The target is acyl-coenzyme A thioesterase 13 from Polysphondylium violaceum: MEKQTQEELNKIKEKLDGLLEKWIGFNQYDANLLSKIKLVKWEKGSVVYSMNVDPELCNMFGTLHGGAQATLVDVLGSMAIFSLDPTPNTIVPSVSVEISVNYASSAPRDSTVYIHSNCYKQGKNLVFTETTIKNDKDEVVCKGSHTKFVLKSKM

The starting design is a 67-residue minibinder: LTPVERAVAKLRREYPGWVVNVFDVPPQFYGQYGEDFRNSQDPVFLIIVEDPDDPKAPAIIQKVKEN

Predicted starting complex, target first:
């Protein structure tokens, strides 16, 4: 894997933070969840975020809701795509083609999860990502995939 | 000028110095961008206009049919 300059990494962080802030600002379905994630590690095509498992994200059994996990697979797959290049910092529209989640273990209320997402293939328009959510004991909570069709700028 | 070109020209006048990007929408995804476009027989485009100096400024998003 190619090493990245600190300058390139700084620009990727700026891009990720700026796009996340803009995304939260649309105040739609995912805004509350997006406001809870924090960037931990980043490089070209690979990101790690952390999130506290707040009570409102839990199912009736007090563990991180499967739907919240699916939303993290969706969102963080997109953040991995954004991390492929330090520019542009502008919106690039995309459409989800496939999202899947395999649930392996649980994350209890008031614990921290770590969401590891990477892009593993970049085609002409289709970009393929995978996400692993781990609890604070480093156990796999779920593994998911997210394939996106990314629109191309005409101008 | 096409409808897309007219819309871009108008947006550039209204938002001088902002970044204007135009995207082709594949027909199978027309419904994702609005019910008005689900069955469009004409090409549909997204125009996104953003302040390059302030990422907190709301983006302007327009959907335009080619005809």
């Amino acid at each position: 894997m190619e090493k990245q300059t600190q300058e390139e990494l700084n620009k990727i962080k700026e891009k990720l933070d700026g796009l996340l802030e803009k995304w939260i600002g649309f105040n739609q379905y995912d805004a509350n969840l997006l406001s809870k994630i924090k960037l931990v590690k980043w490089e070209k095509g690979s990101v790690v975020y952390s999130m506290n498992v707040d009570p409102e994200l839990c199912n009736m059994f007090g563990t991180l809701h499967g739907g919240a996990q699916a939303t993290l697979v969706d969102v963080l797959g997109s953040m991995a795509i954004f991390s492929l290049d330090p520019t542009p910092n502008t919106i690039v529209p995309s459409v989800s083609v496939e999202i899947s989640v395999n649930y392996a273990s649980s994350a209890p209320r008031d614990s921290t999860v770590y969401i590891h997402s990477n892009c593993y293939k970049q085609g002409k328009n289709l970009v393929f990502t995978e996400t692993t959510i781990k609890n604070d004991k480093d156990e796999v909570v779920c593994k998911g995939s997210h394939t996106k069709f990314v629109l191309k700028s005409k101008m | 000028l096409t409808p897309v070109e007219r819309a871009v020209a108008k947006l550039r006048r209204e938002y001088p110095g902002w970044v204007v990007n135009v995207f082709d929408v594949p027909p199978q995804f027309y419904g994702q961008y609005g019910e008005d476009f689900r069955n469009s027989q004409d090409p549909v485009f997204l125009i996104i206009v953003e302040d390059p100096d302030d990422p907190k400024a709301p983006a302007i998003i327009q959907k335009v049919k080619e005809n």

The site centers on a hydrophobic patch formed by target I91, V92, P93, V95, F149 and L151. The binder's first two strands and the loop between them cover it, and the first strand also pairs with the backbone of the target's tail at K154. To one side, a target helix presents E21, K22 and F26. From here on, residues belong to the binder unless marked as the target's.

Every structure and binding outcome here comes from computation, and none from measurement. Each trial mutates the working design, meaning the best so far, and only improvements carry forward.

## Trial 1

With R12W, F45Y and E50V, the design is predicted to bind more weakly. The variant cannot be placed reliably on the target. In the second strand, E50 forms a salt bridge with target K22 and a hydrogen bond to the backbone of target I91. Valine can make neither, a plausible cost, though the mutations at helix position 12 and strand position 45 may contribute.

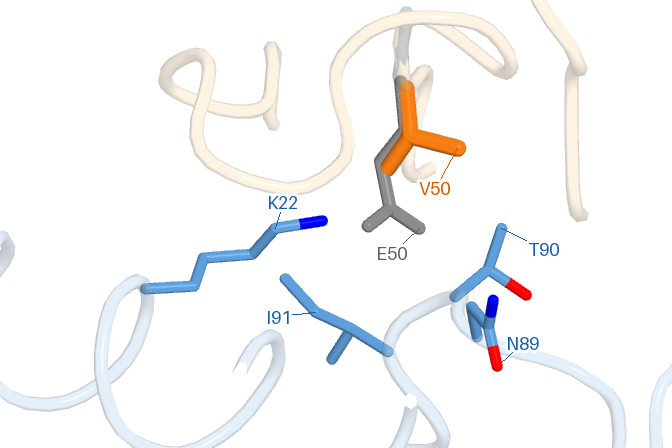
E50V laid onto the earlier pose, with the old side chain gray, the new one orange, and target K22, T90 and I91 blue. Only one of the repeated predictions is pictured each time, with dashes for its possible hydrogen bonds; the text counts only contacts that most of the models share.

## Trial 2

The combination of F23W, D54R and K56R is computed to be unfavorable. Beforehand, first-strand F23 sits between target P93 and L151, while in a loop K56 touches target E21 and D54 has no lasting partner. The new binding geometry is uncertain, so contacts cannot identify the cause.

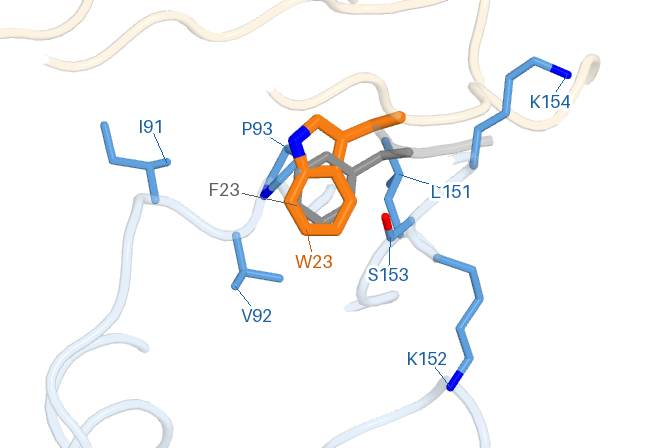
F23W among target V92, P93 and L151.

## Trial 3

V4M, F23W and Y-for-F mutation F45Y together have a positive predicted effect, and all enter the working design. M4 reaches from the helix to target M155, which valine did not. W23 keeps the neighbors of F23, Y45 stays against target K154, and D24 gains a backbone hydrogen bond with target K152. Larger side chains may hold the tail better, but none can be credited alone. Notice that F23W and F45Y each appeared earlier in a losing combination.

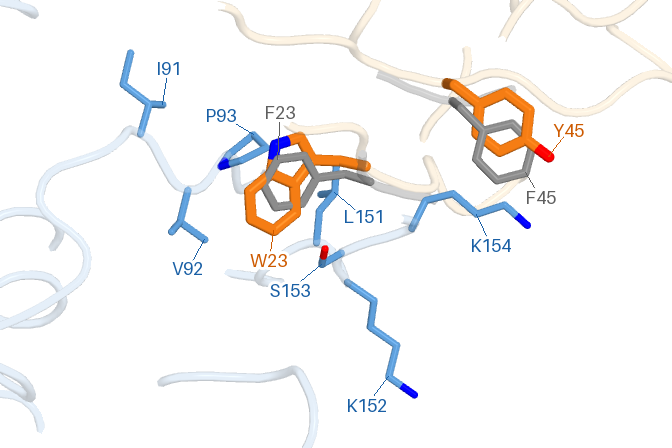
F23W and F45Y with target P93, L151 and K154.

## Trial 4

A variant carrying F29E and E50P is expected to be a much weaker binder. No dependable complex emerges. Loop residue F29 lies against target V95, V97 and F149, where glutamate would put charge among nonpolar groups. Proline removes the polar contacts of E50 and may distort its strand.

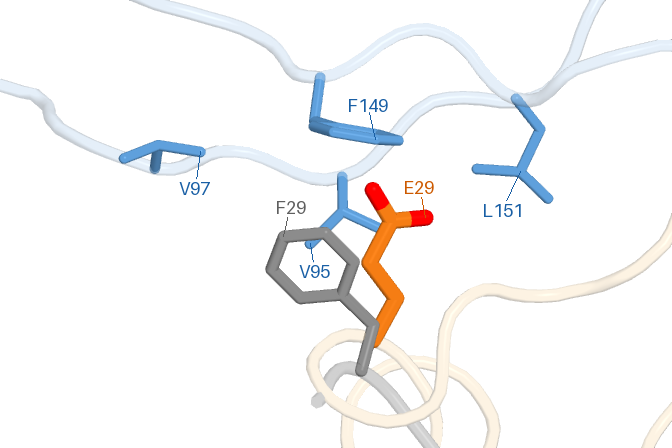
F29E laid onto the earlier pose, near target V95, V97 and F149.

## Trial 5

The predicted effect of W23F, Y45K and E50R is strongly negative. The binder's placement becomes unclear. W23F merely restores the starting residue, but the other mutations put positive charges where Y45 meets target K154 and E50 meets target K22, suggesting repulsion.

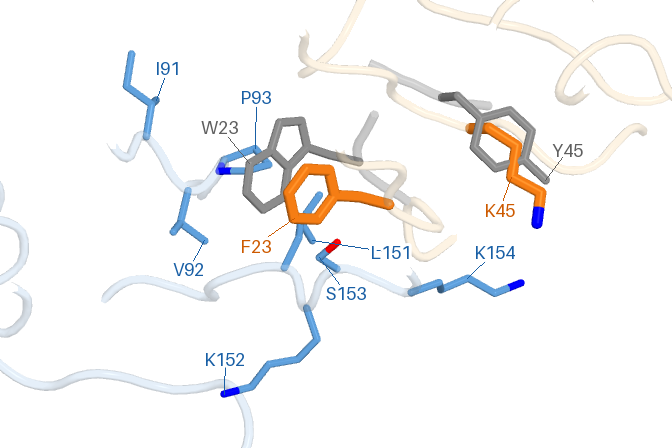
W23F and Y45K beside target P93, L151 and K154.

## Trial 6

V22F alone is computed to be highly unfavorable. In the first strand, V22 nestles against target K154 and M155 and hydrogen-bonds to them, backbone to backbone. The mutant has no trustworthy bound model, but a bulky ring probably crowds this close pairing.

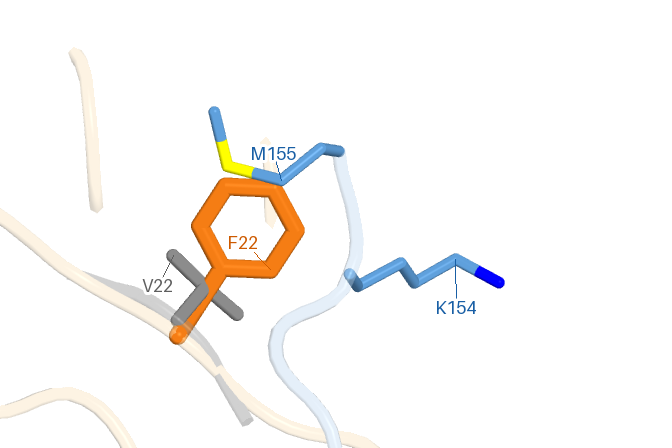
V22F next to target K154 and M155.

## Trial 7

With Q32R and K63P, the binder is predicted to bind more tightly, and both are kept. Loop residue R32 preserves glutamine's contact with target V95 and adds a hydrogen bond to the backbone of target S96. Third-strand position 63 has no steady contact either way, so arginine's longer reach is the likelier explanation, though it is not tested alone.

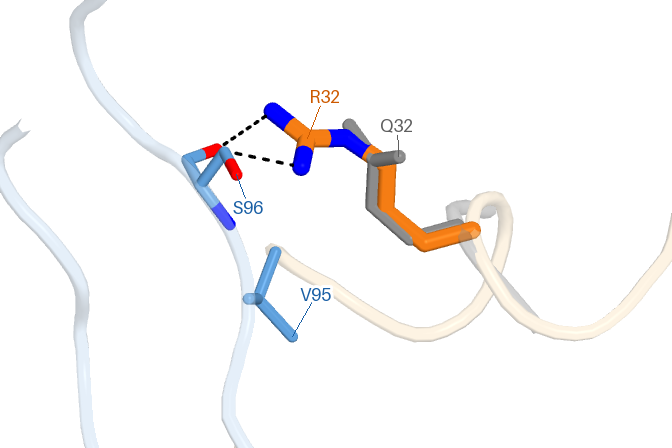
Q32R with target V95 and S96.

## Trial 8

V22I with F29M is expected to give a far weaker binder. With no reliable new structure, the old contacts are the only guide. Isoleucine adds bulk beside target K154, while methionine replaces a flat ring against target V95, V97 and F149 with a flexible chain. Shape seems to matter even when hydrophobicity is preserved.

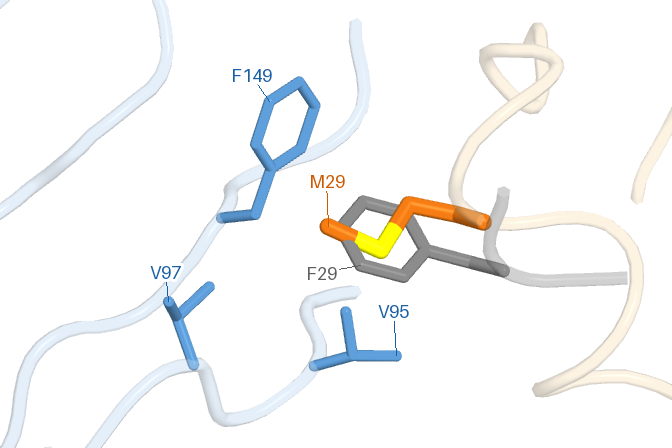
F29M near target V95, V97 and F149.

## Trial 9

E35R is computed to be neutral and is not kept. Neither side chain at this loop position steadily touches the target, which may be why reversing the charge matters so little.

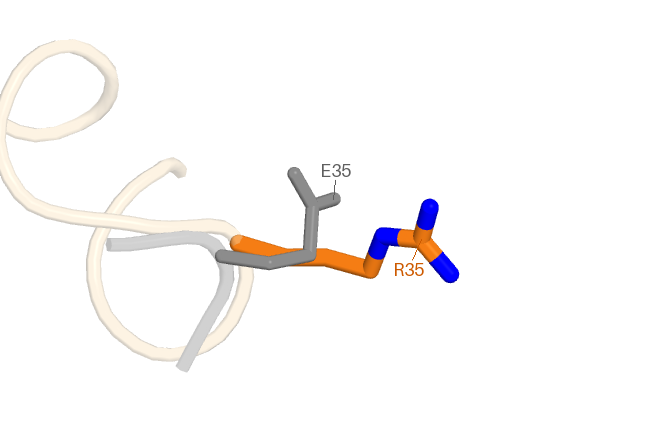
E35R, with no target residue close enough to draw.

## Trial 10

I48Y, P55V and P58L have a large negative predicted effect. The variant finds no convincing placement. Second-strand I48 rests on target I91 and P93, where tyrosine may not fit. The loop prolines, P55 against target G18 and P58 against target F26, may also supply rigidity that their replacements lack.

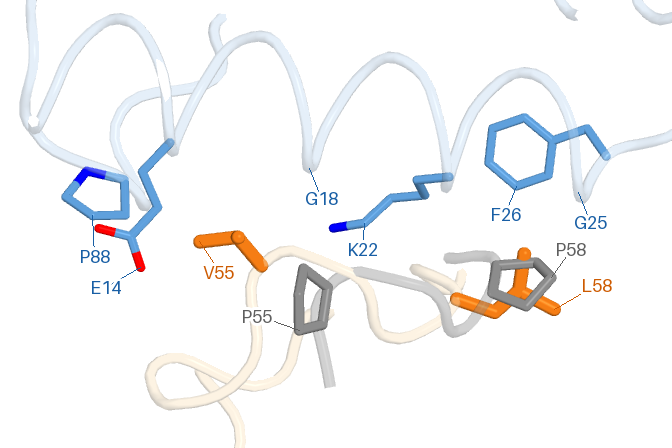
P55V and P58L near target G18, K22 and F26.

## Trial 11

Y33F is computed to be favorable and joins the working design. This loop residue touches target V95 before and after, so the contacts alone do not explain the gain. Removing the hydroxyl plausibly suits a nonpolar neighbor that offers it no side-chain hydrogen bond.

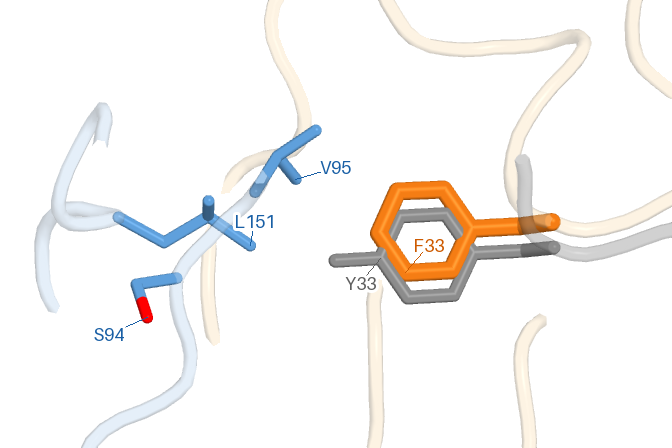
Y33F beside target S94, V95 and L151.

## Trial 12

K56R leaves predicted binding about the same and is set aside. Arginine keeps lysine's contact with target E21 and adds a salt bridge, whose benefit may be offset by the cost of shedding water. This neutrality casts suspicion on D54R in trial 2, although the background sequence differs.

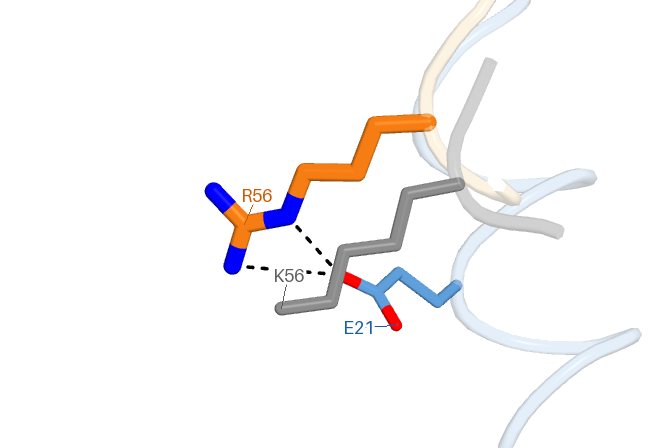
K56R with target E21.

## Trial 13

A design with P3A, Y30R and K56R is expected to be a stronger binder, and it becomes the working design. R56 again forms its salt bridge with target E21, while helix position 3 and loop position 30 have no steady contacts before or after. Elsewhere, M4 regains contact with target M155, and D24 stops resting against target K154. Since K56R alone was neutral, the other mutations may help indirectly, but the contacts do not show how.

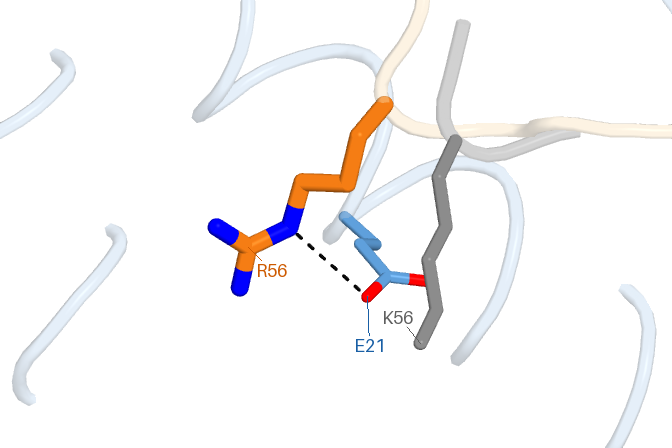
K56R alongside target E21.

## Trial 14

The predicted effect of E35R, R38A and Q41K is negligible, so the working design stands. These loop positions lack lasting target contacts with either set of side chains.

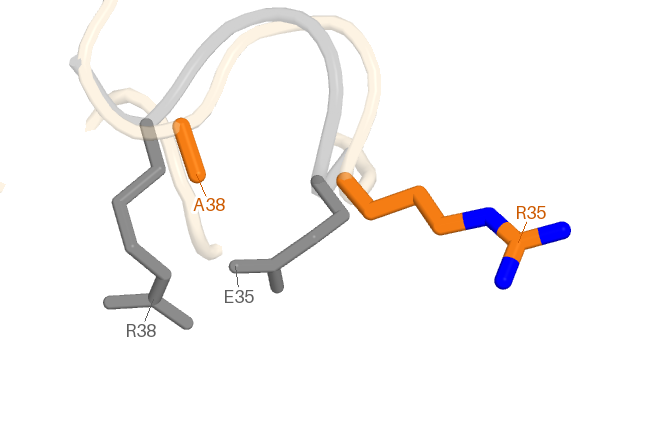
E35R and R38A, with no target residue in drawing range.

## Trial 15

With V22W, F29V and L46N, the design is predicted to bind far more weakly. Its bound arrangement is unresolved, and each mutation is suspect. Tryptophan may crowd the target's tail, valine offers less surface to target V95, V97 and F149, and asparagine puts a polar group where second-strand L46 meets target P93.

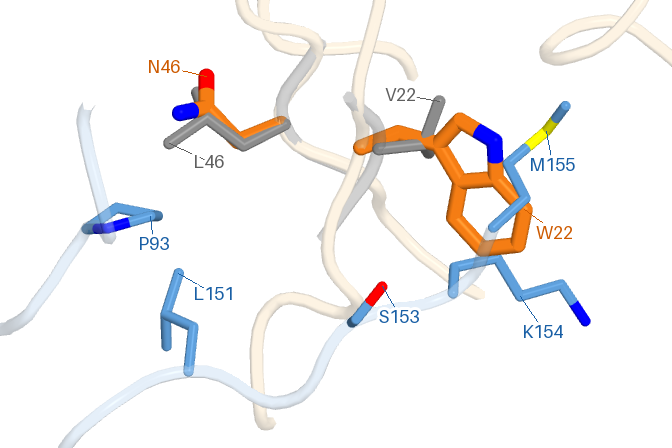
V22W and L46N laid onto the earlier pose, with target P93, K154 and M155.

## Trial 16

R12Y, W23V and R32S are together computed to be very unfavorable. No clear binding mode remains. Valine probably cannot fill the space between target P93 and L151, and serine is likely too short to reach target S96. R12 only grazes target M155, making its role harder to judge.

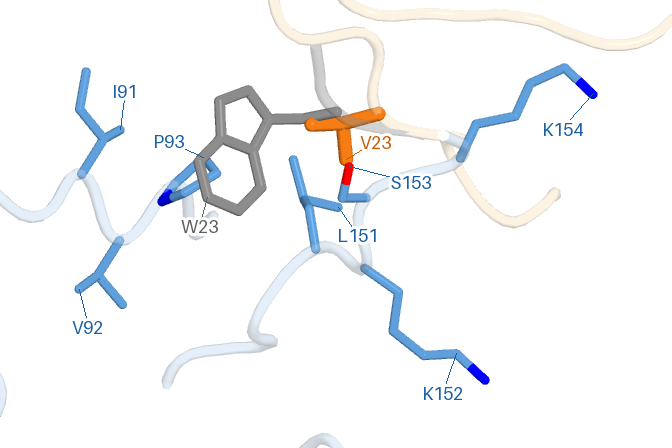
W23V among target V92, P93 and L151.

## Trial 17

For M4F, D24V and A59W, the predicted effect is negative. In its loop, A59 touches only target F26, whereas W59 also reaches target L19, K22 and I91. V24 keeps the backbone bond to target K152 and touches target K154. However, F4 and V22 lose their packing with target M155, and E50 loses its contact with target T90 and its hydrogen bond to target I91. Tryptophan may displace E50, trading useful interactions for poorer ones.

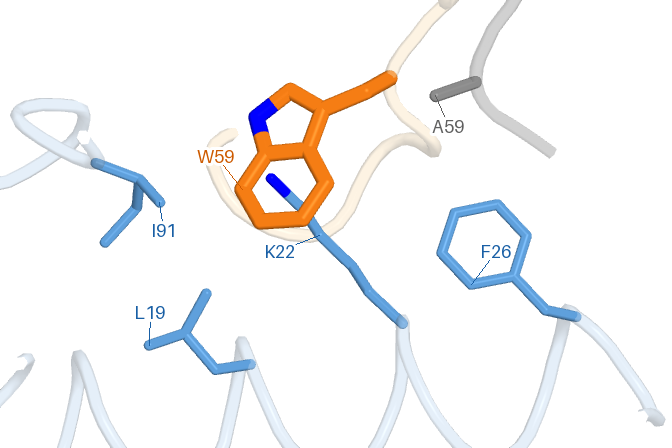
A59W with target L19, K22, F26 and I91.

## Trial 18

D36E makes no real difference to predicted binding and is not adopted. The loop side chain grows longer, keeps its charge and still has no steady partner on the target.

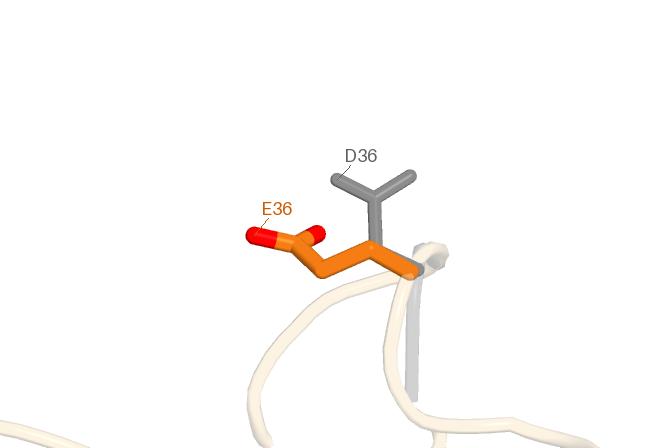
D36E, with no target residue near enough to show.

## The final design

The best design comes from trial 13. It carries P3A, V4M, F23W, Y30R, Q32R, Y33F, F45Y, K56R and K63P, and is predicted to bind far more tightly than the start, through a confidently modelled interface.

Its sequence is: LTAMERAVAKLRREYPGWVVNVWDVPPQFRGRFGEDFRNSQDPVYLIIVEDPDDPRAPAIIQPVKEN

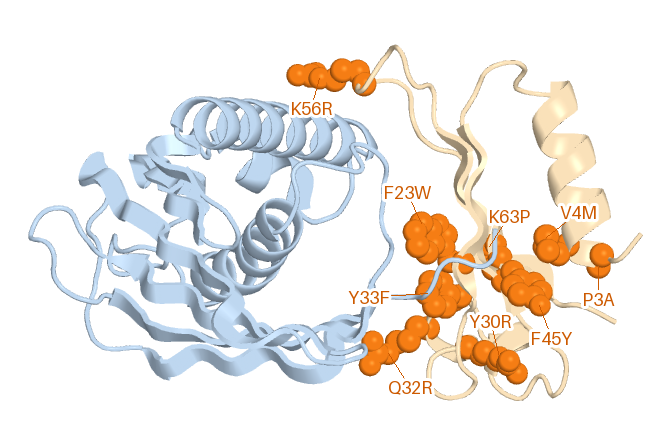
The final complex, with the target pale blue, the binder pale orange and side chains that differ from the start as orange spheres.

The predictions favor a binder that pairs with the target's tail through the backbone at positions 22 and 24, with a compact valine at 22 and M4 and Y45 alongside. Over the hydrophobic patch, they favor aromatic rings at 23, 29 and 33 and aliphatic side chains at 46 and 48. At the edges, they favor glutamate at 50 for target K22 and I91, and arginine at 32 for the backbone of target S96. Apart from those at 22 and 33, these preferences are inferred from combined mutations.

The same predictions argue against added bulk at 22, 48 or 59, smaller or polar residues over the patch, and positive charge facing target K22 or K154. Mutations at 35, 36, 38 and 41 change little, and an extra contact does not by itself ensure tighter predicted binding.